# Side-chain replacements in a minibinder against a Streptomyces methyltransferase

The target is a class I SAM-dependent methyltransferase from Streptomyces.

Target sequence: MVRHDVEAEREMWNRYAAAPKNNTGADREPVFEWTQWGSAHGPGIELLGAPVTVLDLGSGPGREAAYLAARGMEVTGIDLSPVMVEAAAKRWAATRELRFVCAEVITYLSASTKRWDAIYSSWGAVWFTDPEALLPLIAGHLSPGGRFVAAHAPAIPGAYGPQGTYGDGFKGRAHFHYRYAYTPRRWLSLMGRAGLVNPAAEVVPAPAAADVGTLLLTAQGA

Starting binder: MYRIARLSEEEAEEVERLAEEWRRSGRMSPALRRFAEAVLGRPLEEVKSSSKIPDPARDLSDDGNALPVSLARDEDGRPVAYVER

Co-folded model of the target and the binder:
Amino acid sequence: MVRHDVEAEREMWNRYAAAPKNNTGADREPVFEWTQWGSAHGPGIELLGAPVTVLDLGSGPGREAAYLAARGMEVTGIDLSPVMVEAAAKRWAATRELRFVCAEVITYLSASTKRWDAIYSSWGAVWFTDPEALLPLIAGHLSPGGRFVAAHAPAIPGAYGPQGTYGDGFKGRAHFHYRYAYTPRRWLSLMGRAGLVNPAAEVVPAPAAADVGTLLLTAQGA
Amino acid sequence: MYRIARLSEEEAEEVERLAEEWRRSGRMSPALRRFAEAVLGRPLEEVKSSSKIPDPARDLSDDGNALPVSLARDEDGRPVAYVER
Repeated sequence: MVRHDVEAEREMWNRYAAAPKNNTGADREPVFEWTQWGSAHGPGIELLGAPVTVLDLGSGPGREAAYLAARGMEVTGIDLSPVMVEAAAKRWAATRELRFVCAEVITYLSASTKRWDAIYSSWGAVWFTDPEALLPLIAGHLSPGGRFVAAHAPAIPGAYGPQGTYGDGFKGRAHFHYRYAYTPRRWLSLMGRAGLVNPAAEVVPAPAAADVGTLLLTAQGA
Repeated sequence: MYRIARLSEEEAEEVERLAEEWRRSGRMSPALRRFAEAVLGRPLEEVKSSSKIPDPARDLSDDGNALPVSLARDEDGRPVAYVER
């Protein structure tokens, strides 16, 4: 089984953040969408309830965090890549109540005593981090009744668990990242065992039947 | 959309070793190329990265034209590899 090499993954995310094609937040307005399809009819920020304090796990270019901060929330974004954090902090410097932190999410939460009214991962850290370690930390850092939401790719049928991915069109040096893919039923079990309450897991279908949908996870703090 | 191949533990270890060598050195061995093409069912030169599906591995490619090879396990814990088609 491929081991999670966090330093190799950090190097990959730094390289991703440095490439102009992947640093798209600089030229684009704040936006908040759970799915890659821009689903105007799908769920939106209402899944977070009405939080005052919000934590974005794997905040990337910061467009989602900035969208929430513009609506009066106090938002902290966390990203593994110092390159990404620096870019996001610069891009959103004028946005009040928004800050970015360079940290690995397990390390950050393990050192914090703070609770947030909402914690979310929009194609962020939750599917790149061991859920057996991360989800209990999320549960312990939610305010009572606080909201947890995650969105990322659903599992490919027949290919599950922790998995290492090597890619680069087979034309150059391969990139490496590590992700966790499970059925909705398995994600429900993981959230419940972590102490999150009212867990739900479902695949939001893509507009076209041939396209892959989005796995959407929701739960609350105790 | 994905092609999945079941592997023995020995085959999975070999694919992993070849993929890690590719990551570290930039050299894709003929054996790894043959494996990927066998799973995909076509030559790598015929692959175009135009999928509408968000795939971090493909989005993370230096040339923007990634064809991810992923090592995972099936429901019974047996090794599998998959490649986007």

All structures and binding outcomes here are computational predictions, and none has been measured.

## E16Q+A57S+D62E

This mutant is predicted to engage the target far less tightly than the starting binder, which serves as the reference. In the reference, E16 in helix 1 rests against target V2, A57 grazes target T165 and H177, and D62 brushes target D168. The replacements are chemically mild, yet the mutant has no reliable placement, and these light contacts do not explain why.

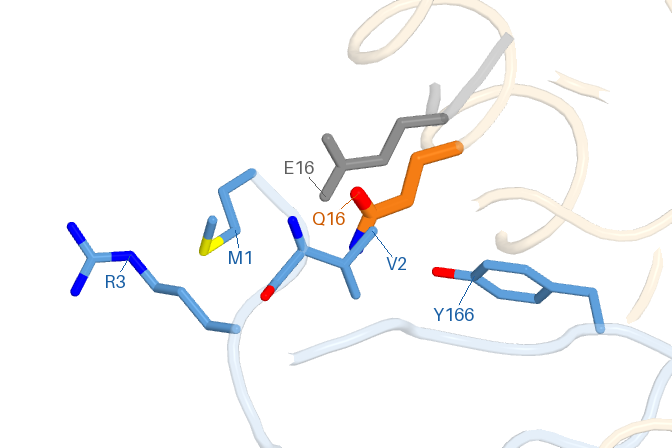
E16Q overlaid on the reference pose near target M1, V2, R3 and Y166, with the old side chain gray, the new one orange and target residues blue. Throughout, dashed lines are the polar contacts of just the one model drawn; only those that persist from model to model count as bonds in the text.

## L60M+D62L+E75F

L60M+D62L+E75F probably impairs binding severely. In the reference, L60 in helix 3 lies against target Y16, while loop residues D62 and E75 meet target D168 and Y160. Trading two loop acids for hydrophobic groups may be costly, but the mutant's position is too uncertain to trace the loss.

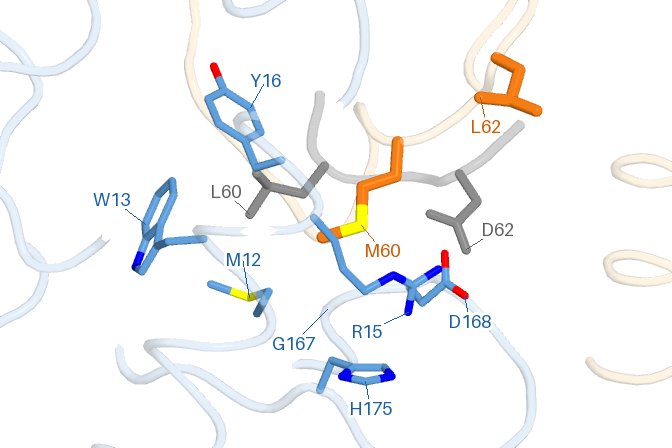
L60M and D62L with target M12, R15, Y16, D168 and H175.

## G64W+Y82D

For G64W+Y82D, we'd expect much weaker binding than the reference's, and no dependable complex emerges. Y82 in strand 3 covers target I156 and A159 and hydrogen-bonds to target Q163. A short, charged aspartate is a poor substitute on that largely nonpolar patch. G64 has no persistent target contact, though tryptophan could strain its loop.

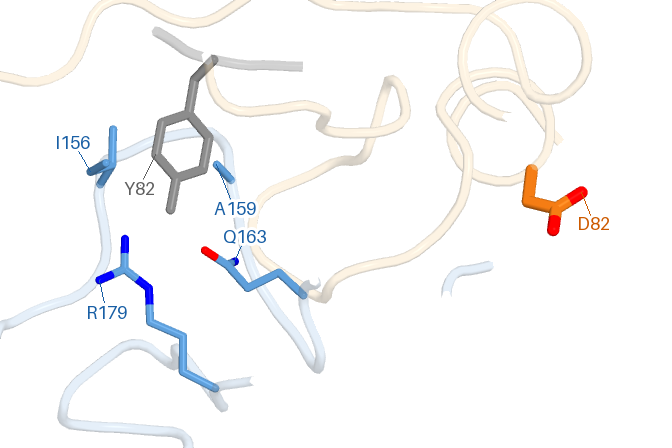
Y82D overlaid on the reference pose near target I156, A159, Q163 and R179.

## Y2H+E16R

Compared with the reference, Y2H+E16R shows a predicted loss of affinity. Y2 in strand 1 leans on target I156, and histidine offers a smaller, more polar ring. E16R reverses the charge beside target V2. Either could matter, but the mutant's binding geometry is unresolved.

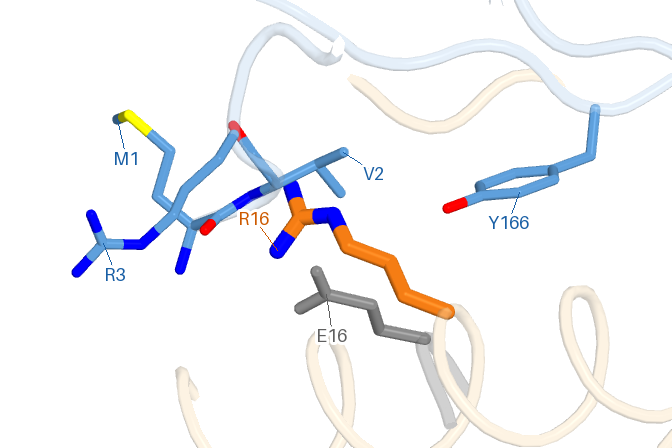
E16R overlaid on the reference pose near target M1, V2, R3 and Y166.

## Y2F+L67W+E75Q

The computed effect of Y2F+L67W+E75Q on binding is strongly unfavorable, again without a trustworthy pose. Y2F removes a hydroxyl from the ring touching target I156, and E75Q removes a charge beside target Y160. L67W puts a much larger group where strand 2 meets target F170, so crowding is a plausible but unisolated cause.

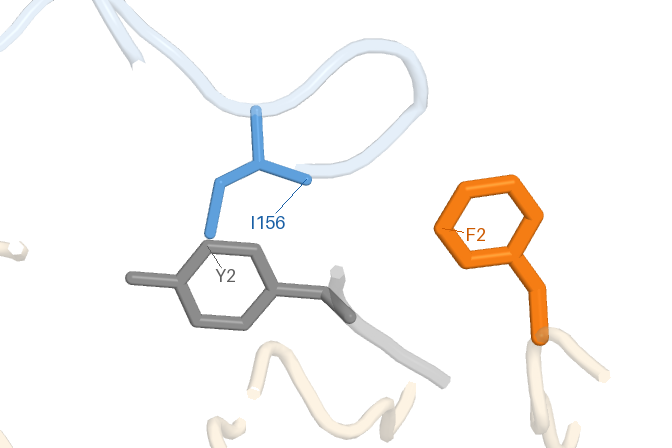
Y2F overlaid on the reference pose beside target I156.

## A36K+D74T

With A36K+D74T, the complex is expected to be about as stable as before. A36 in helix 2 contacts target F170, whereas lysine only skims target D168. Binder L44 also loses F170, and T74 stays as marginal to target G158 and Y160 as D74 is. These F170 contacts seem dispensable. The reference is unchanged.

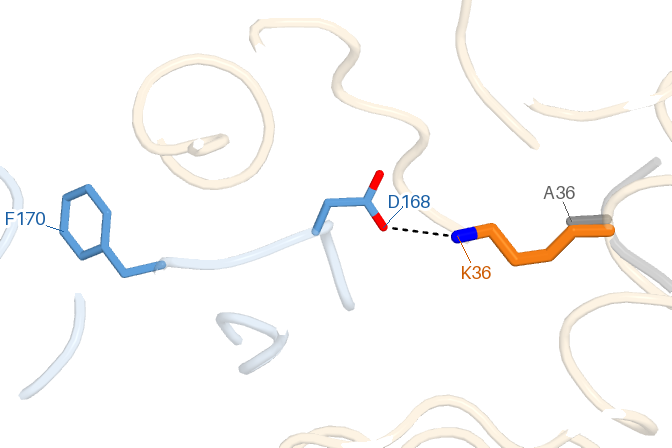
A36K with target D168 and F170.

## A19L+L67V

The binder bearing A19L+L67V is predicted to engage the target more tightly than the reference. Both positions keep their partners, 19 with target Y166 and 67 with target F170. Leucine offers the tyrosine ring more nonpolar surface, and valine suits a strand. Helix 1 also gains a hydrogen bond from E16 to the target M1 backbone and a salt bridge from R23 to target D5, suggesting better seating. This mutant becomes the reference.

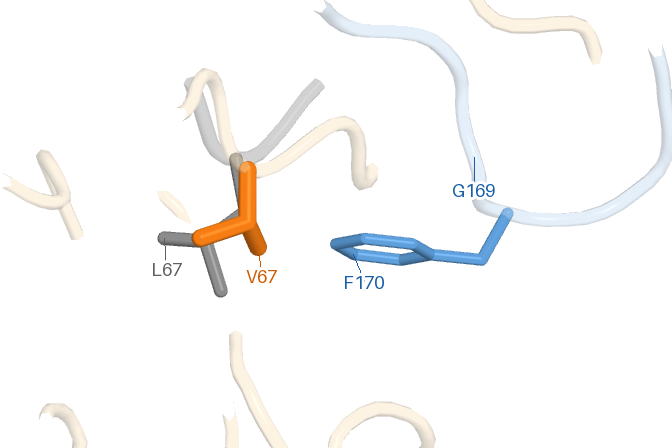
L67V with target G169 and F170.

## E20T+L71G

E20T+L71G probably weakens binding greatly, and the mutant cannot be placed with confidence. In the reference, E20 touches and hydrogen-bonds to target Y166, which threonine may be too short to reach. L71 contacts target V2 and pairs its backbone with target G164. Glycine removes the side chain and may loosen strand 2.

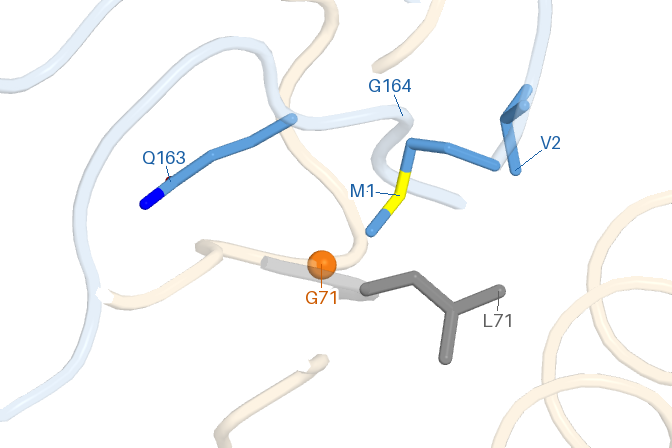
L71G overlaid on the reference pose near target M1, V2, Q163 and G164.

## L19G+L60F

For L19G+L60F, we'd expect weaker binding than the reference's. F60 retains the leucine's contacts with target M12, R15, Y16 and H175, but G19 scarcely reaches target Y166. Binder R23 loses target D5 and Y166, and P56 loses target H177, although P54 gains target Q36. Glycine, with no side chain and little helical preference, is the likelier cause.

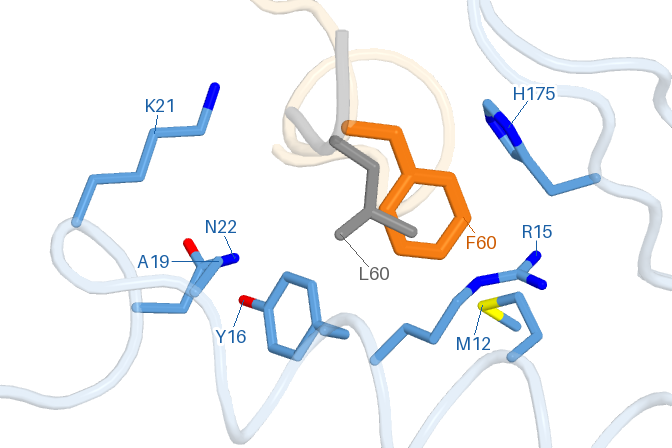
L60F with target M12, R15, Y16 and H175.

## A72L+E75Q

Relative to the reference, A72L+E75Q shows a large predicted drop in affinity and no well-defined pose. A72 in strand 2 fits against target A159 and Q163, where leucine may lack room. E75Q, beside target Y160, appears in another heavily weakened mutant too, so the cost cannot be assigned to size at 72 alone.

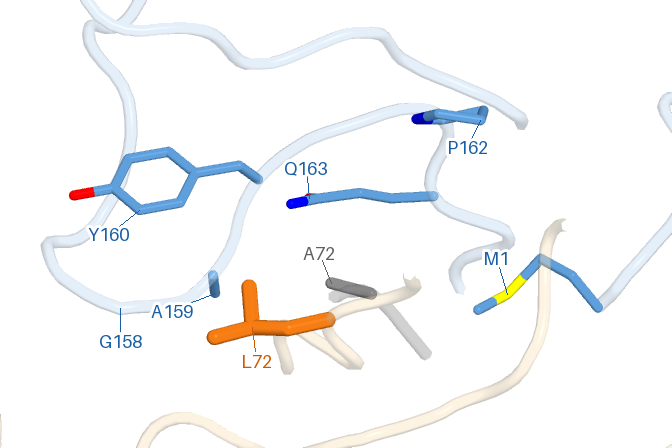
A72L overlaid on the reference pose near target A159, Y160, P162 and Q163.

## L71I+E75N

The modelled effect of L71I+E75N on binding is roughly neutral. Isoleucine gives up the leucine's contact with target V2 and backbone bond to target G164, only grazing target P162 through G164. N75 keeps target Y160, and binder K52 gains target W37. A negative charge at 75 therefore seems optional. Neither replacement is kept.

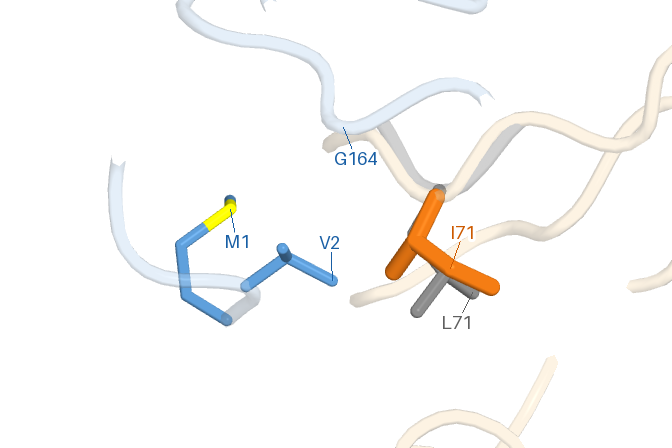
L71I with target M1, V2 and G164.

## I4T+R23K+P68I

With I4T+R23K+P68I, the complex is expected to be more stable than the reference's. K23 keeps the salt bridge to target D5 and contacts with target Y166 and F176, but releases target R173 and A174. T4 gives up a faint contact with target I156 through G158. I68, like the proline, only skims target T165 through G167, though it may make a more regular strand.

Elsewhere, binder G26 gains a backbone bond to target R173, W22 reaches target D168, and I53 meets target I156. W22 and M28 leave target F170, and W22 loses its bond to target G172. No single replacement can be credited for this rearrangement, and all three enter the reference.

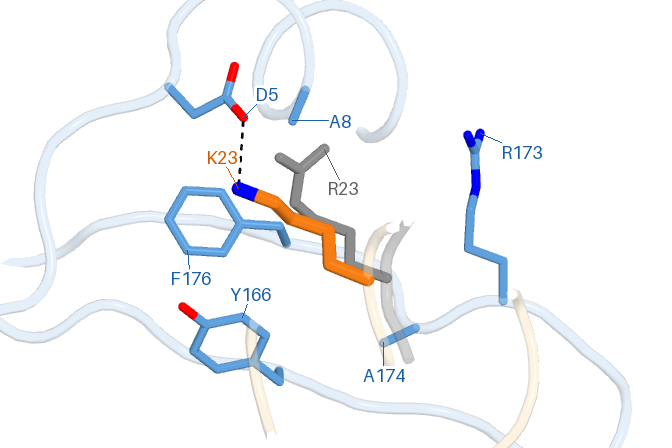
R23K with target D5, Y166, R173, A174 and F176.

## E20W+K23V+K52H

The binder bearing E20W+K23V+K52H is predicted to hold the target about as tightly as the reference. W20 still hydrogen-bonds to target Y166 and spreads over target D5, A8 and F176. V23 forfeits the D5 salt bridge but touches target Y166 and A174 and makes a backbone bond to R173. H52 trades a salt bridge with target D211 for hydrogen bonds to D211 and the A210 backbone. Binder E16 loses target M1, while L71 pairs with target G164. Gains and losses appear to cancel, and the reference stands.

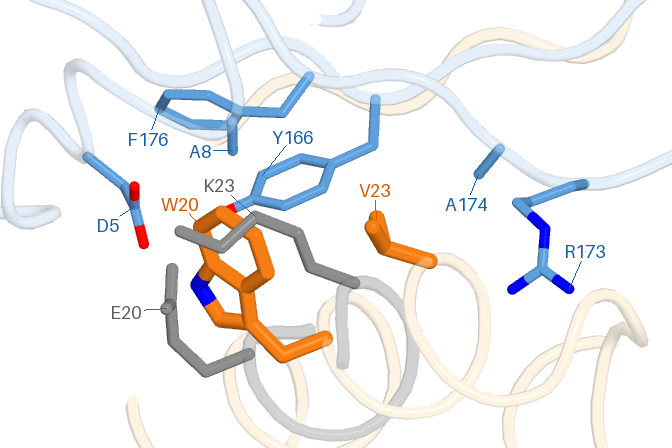
K23V and E20W with target D5, A8, Y166, R173, A174 and F176.

## L19M+E20K+D55E

L19M+E20K+D55E probably impairs binding. M19 still lies against target Y166, and loop residue E55 keeps the salt bridge to target R179 while hydrogen-bonding to target H177. The evident loss is at 20, where lysine drops the Y166 hydrogen bond and only brushes target V2 and Y166. That makes E20K the leading suspect.

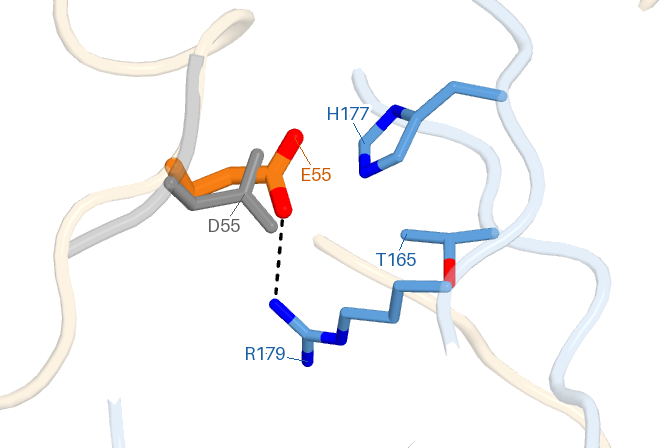
D55E with target T165, H177 and R179.

## A31E+D62K+R73Q

For A31E+D62K+R73Q, we'd expect stronger binding than the reference's. Position 31 in helix 2 has no lasting target contact before or after. K62 abandons the aspartate's salt bridge with target K171, and Q73 preserves the backbone pairing with target Y160. Binder W22 gains a backbone bond to target A174, but the contacts at the replaced positions do not explain the improvement. This mutant becomes the reference.

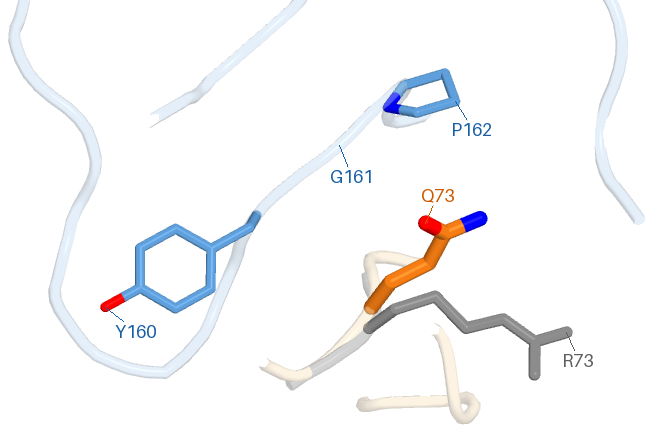
R73Q with target Y160, G161 and P162.

## E16K+Q73M

Against the reference, E16K+Q73M shows a computed loss of affinity. M73 keeps the backbone bond to target Y160 and adds contacts with target M1 and P162. K16 still touches target V2 but loses M1, including the hydrogen bond to its backbone. Lysine cannot accept that bond as glutamate can, which may outweigh the added packing.

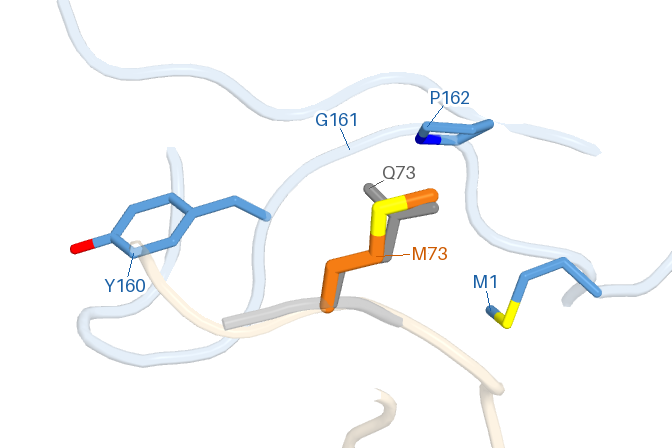
Q73M with target M1, Y160, G161 and P162.

## L19E+K23L+P54I

The predicted effect of L19E+K23L+P54I on binding is markedly unfavorable. E19 puts a charge against target Y166, and neighboring E20 loses that tyrosine entirely. L23 touches target Y166, A174 and F176 but cannot bridge to D5. I54 keeps target W123 and adds Q36. Binder E16 shifts its bond from target M1 to R3, while E45 and S70 gain target F170 and G164. Because the D5 bridge is lost harmlessly in the K23V mutant, disruption around Y166 seems the better explanation.

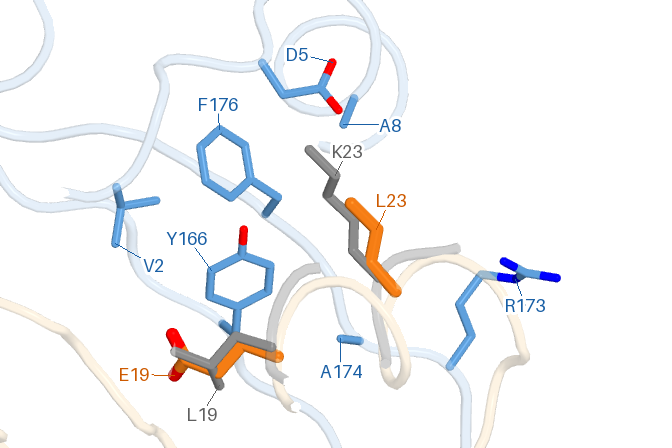
K23L and L19E with target V2, D5, Y166, A174 and F176.

## The resulting binder and what the target favors

The best design carries I4T+A19L+R23K+A31E+D62K+L67V+P68I+R73Q. It is predicted to bind far better than the starting binder, with a confidently modelled interface.

Final binder: MYRTARLSEEEAEEVERLLEEWKRSGRMSPELRRFAEAVLGRPLEEVKSSSKIPDPARDLSKDGNAVIVSLAQDEDGRPVAYVER

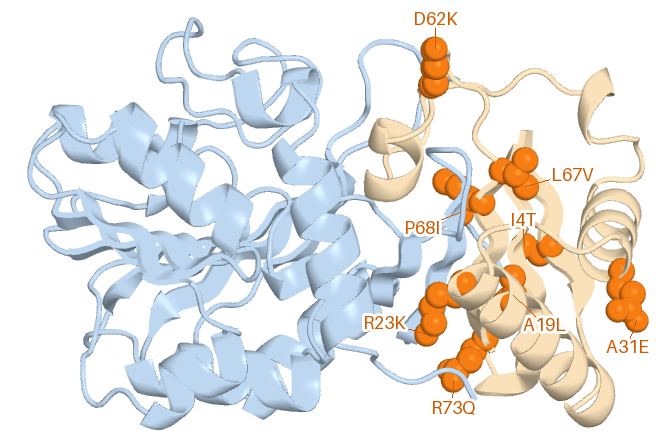
The whole final complex, with the target pale blue, the binder pale orange and side chains that differ from the start as orange spheres.

The predictions favor a binder that pairs strand 2 with the target backbone, joining binder 67, 69, 71 and 73 to target D168, Y166, G164 and Y160. Valine at 67, isoleucine at 68, leucine or isoleucine at 71 and a small residue at 72 suit this strand.

They also favor enclosing target Y166 with helix 1: leucine at 19, a hydrogen-bonding glutamate or tryptophan at 20, W22, and lysine at 23, whose bridge to target D5 appears replaceable. Glutamate at 16 holds the target's N-terminus. Binder Y2 and Y82 cover target I156, P56 and L60 supply nonpolar surface around target M12 and Y16, and an acid at 55 pairs with target R179. Extensive contact with target F170 seems unnecessary.

The predictions argue against glycine at 19 or 71, charge at 19 or 82, threonine or lysine at 20, a basic residue at 16, and added bulk at 67 or 72. Each appears only alongside other replacements, so these cautions remain inferences.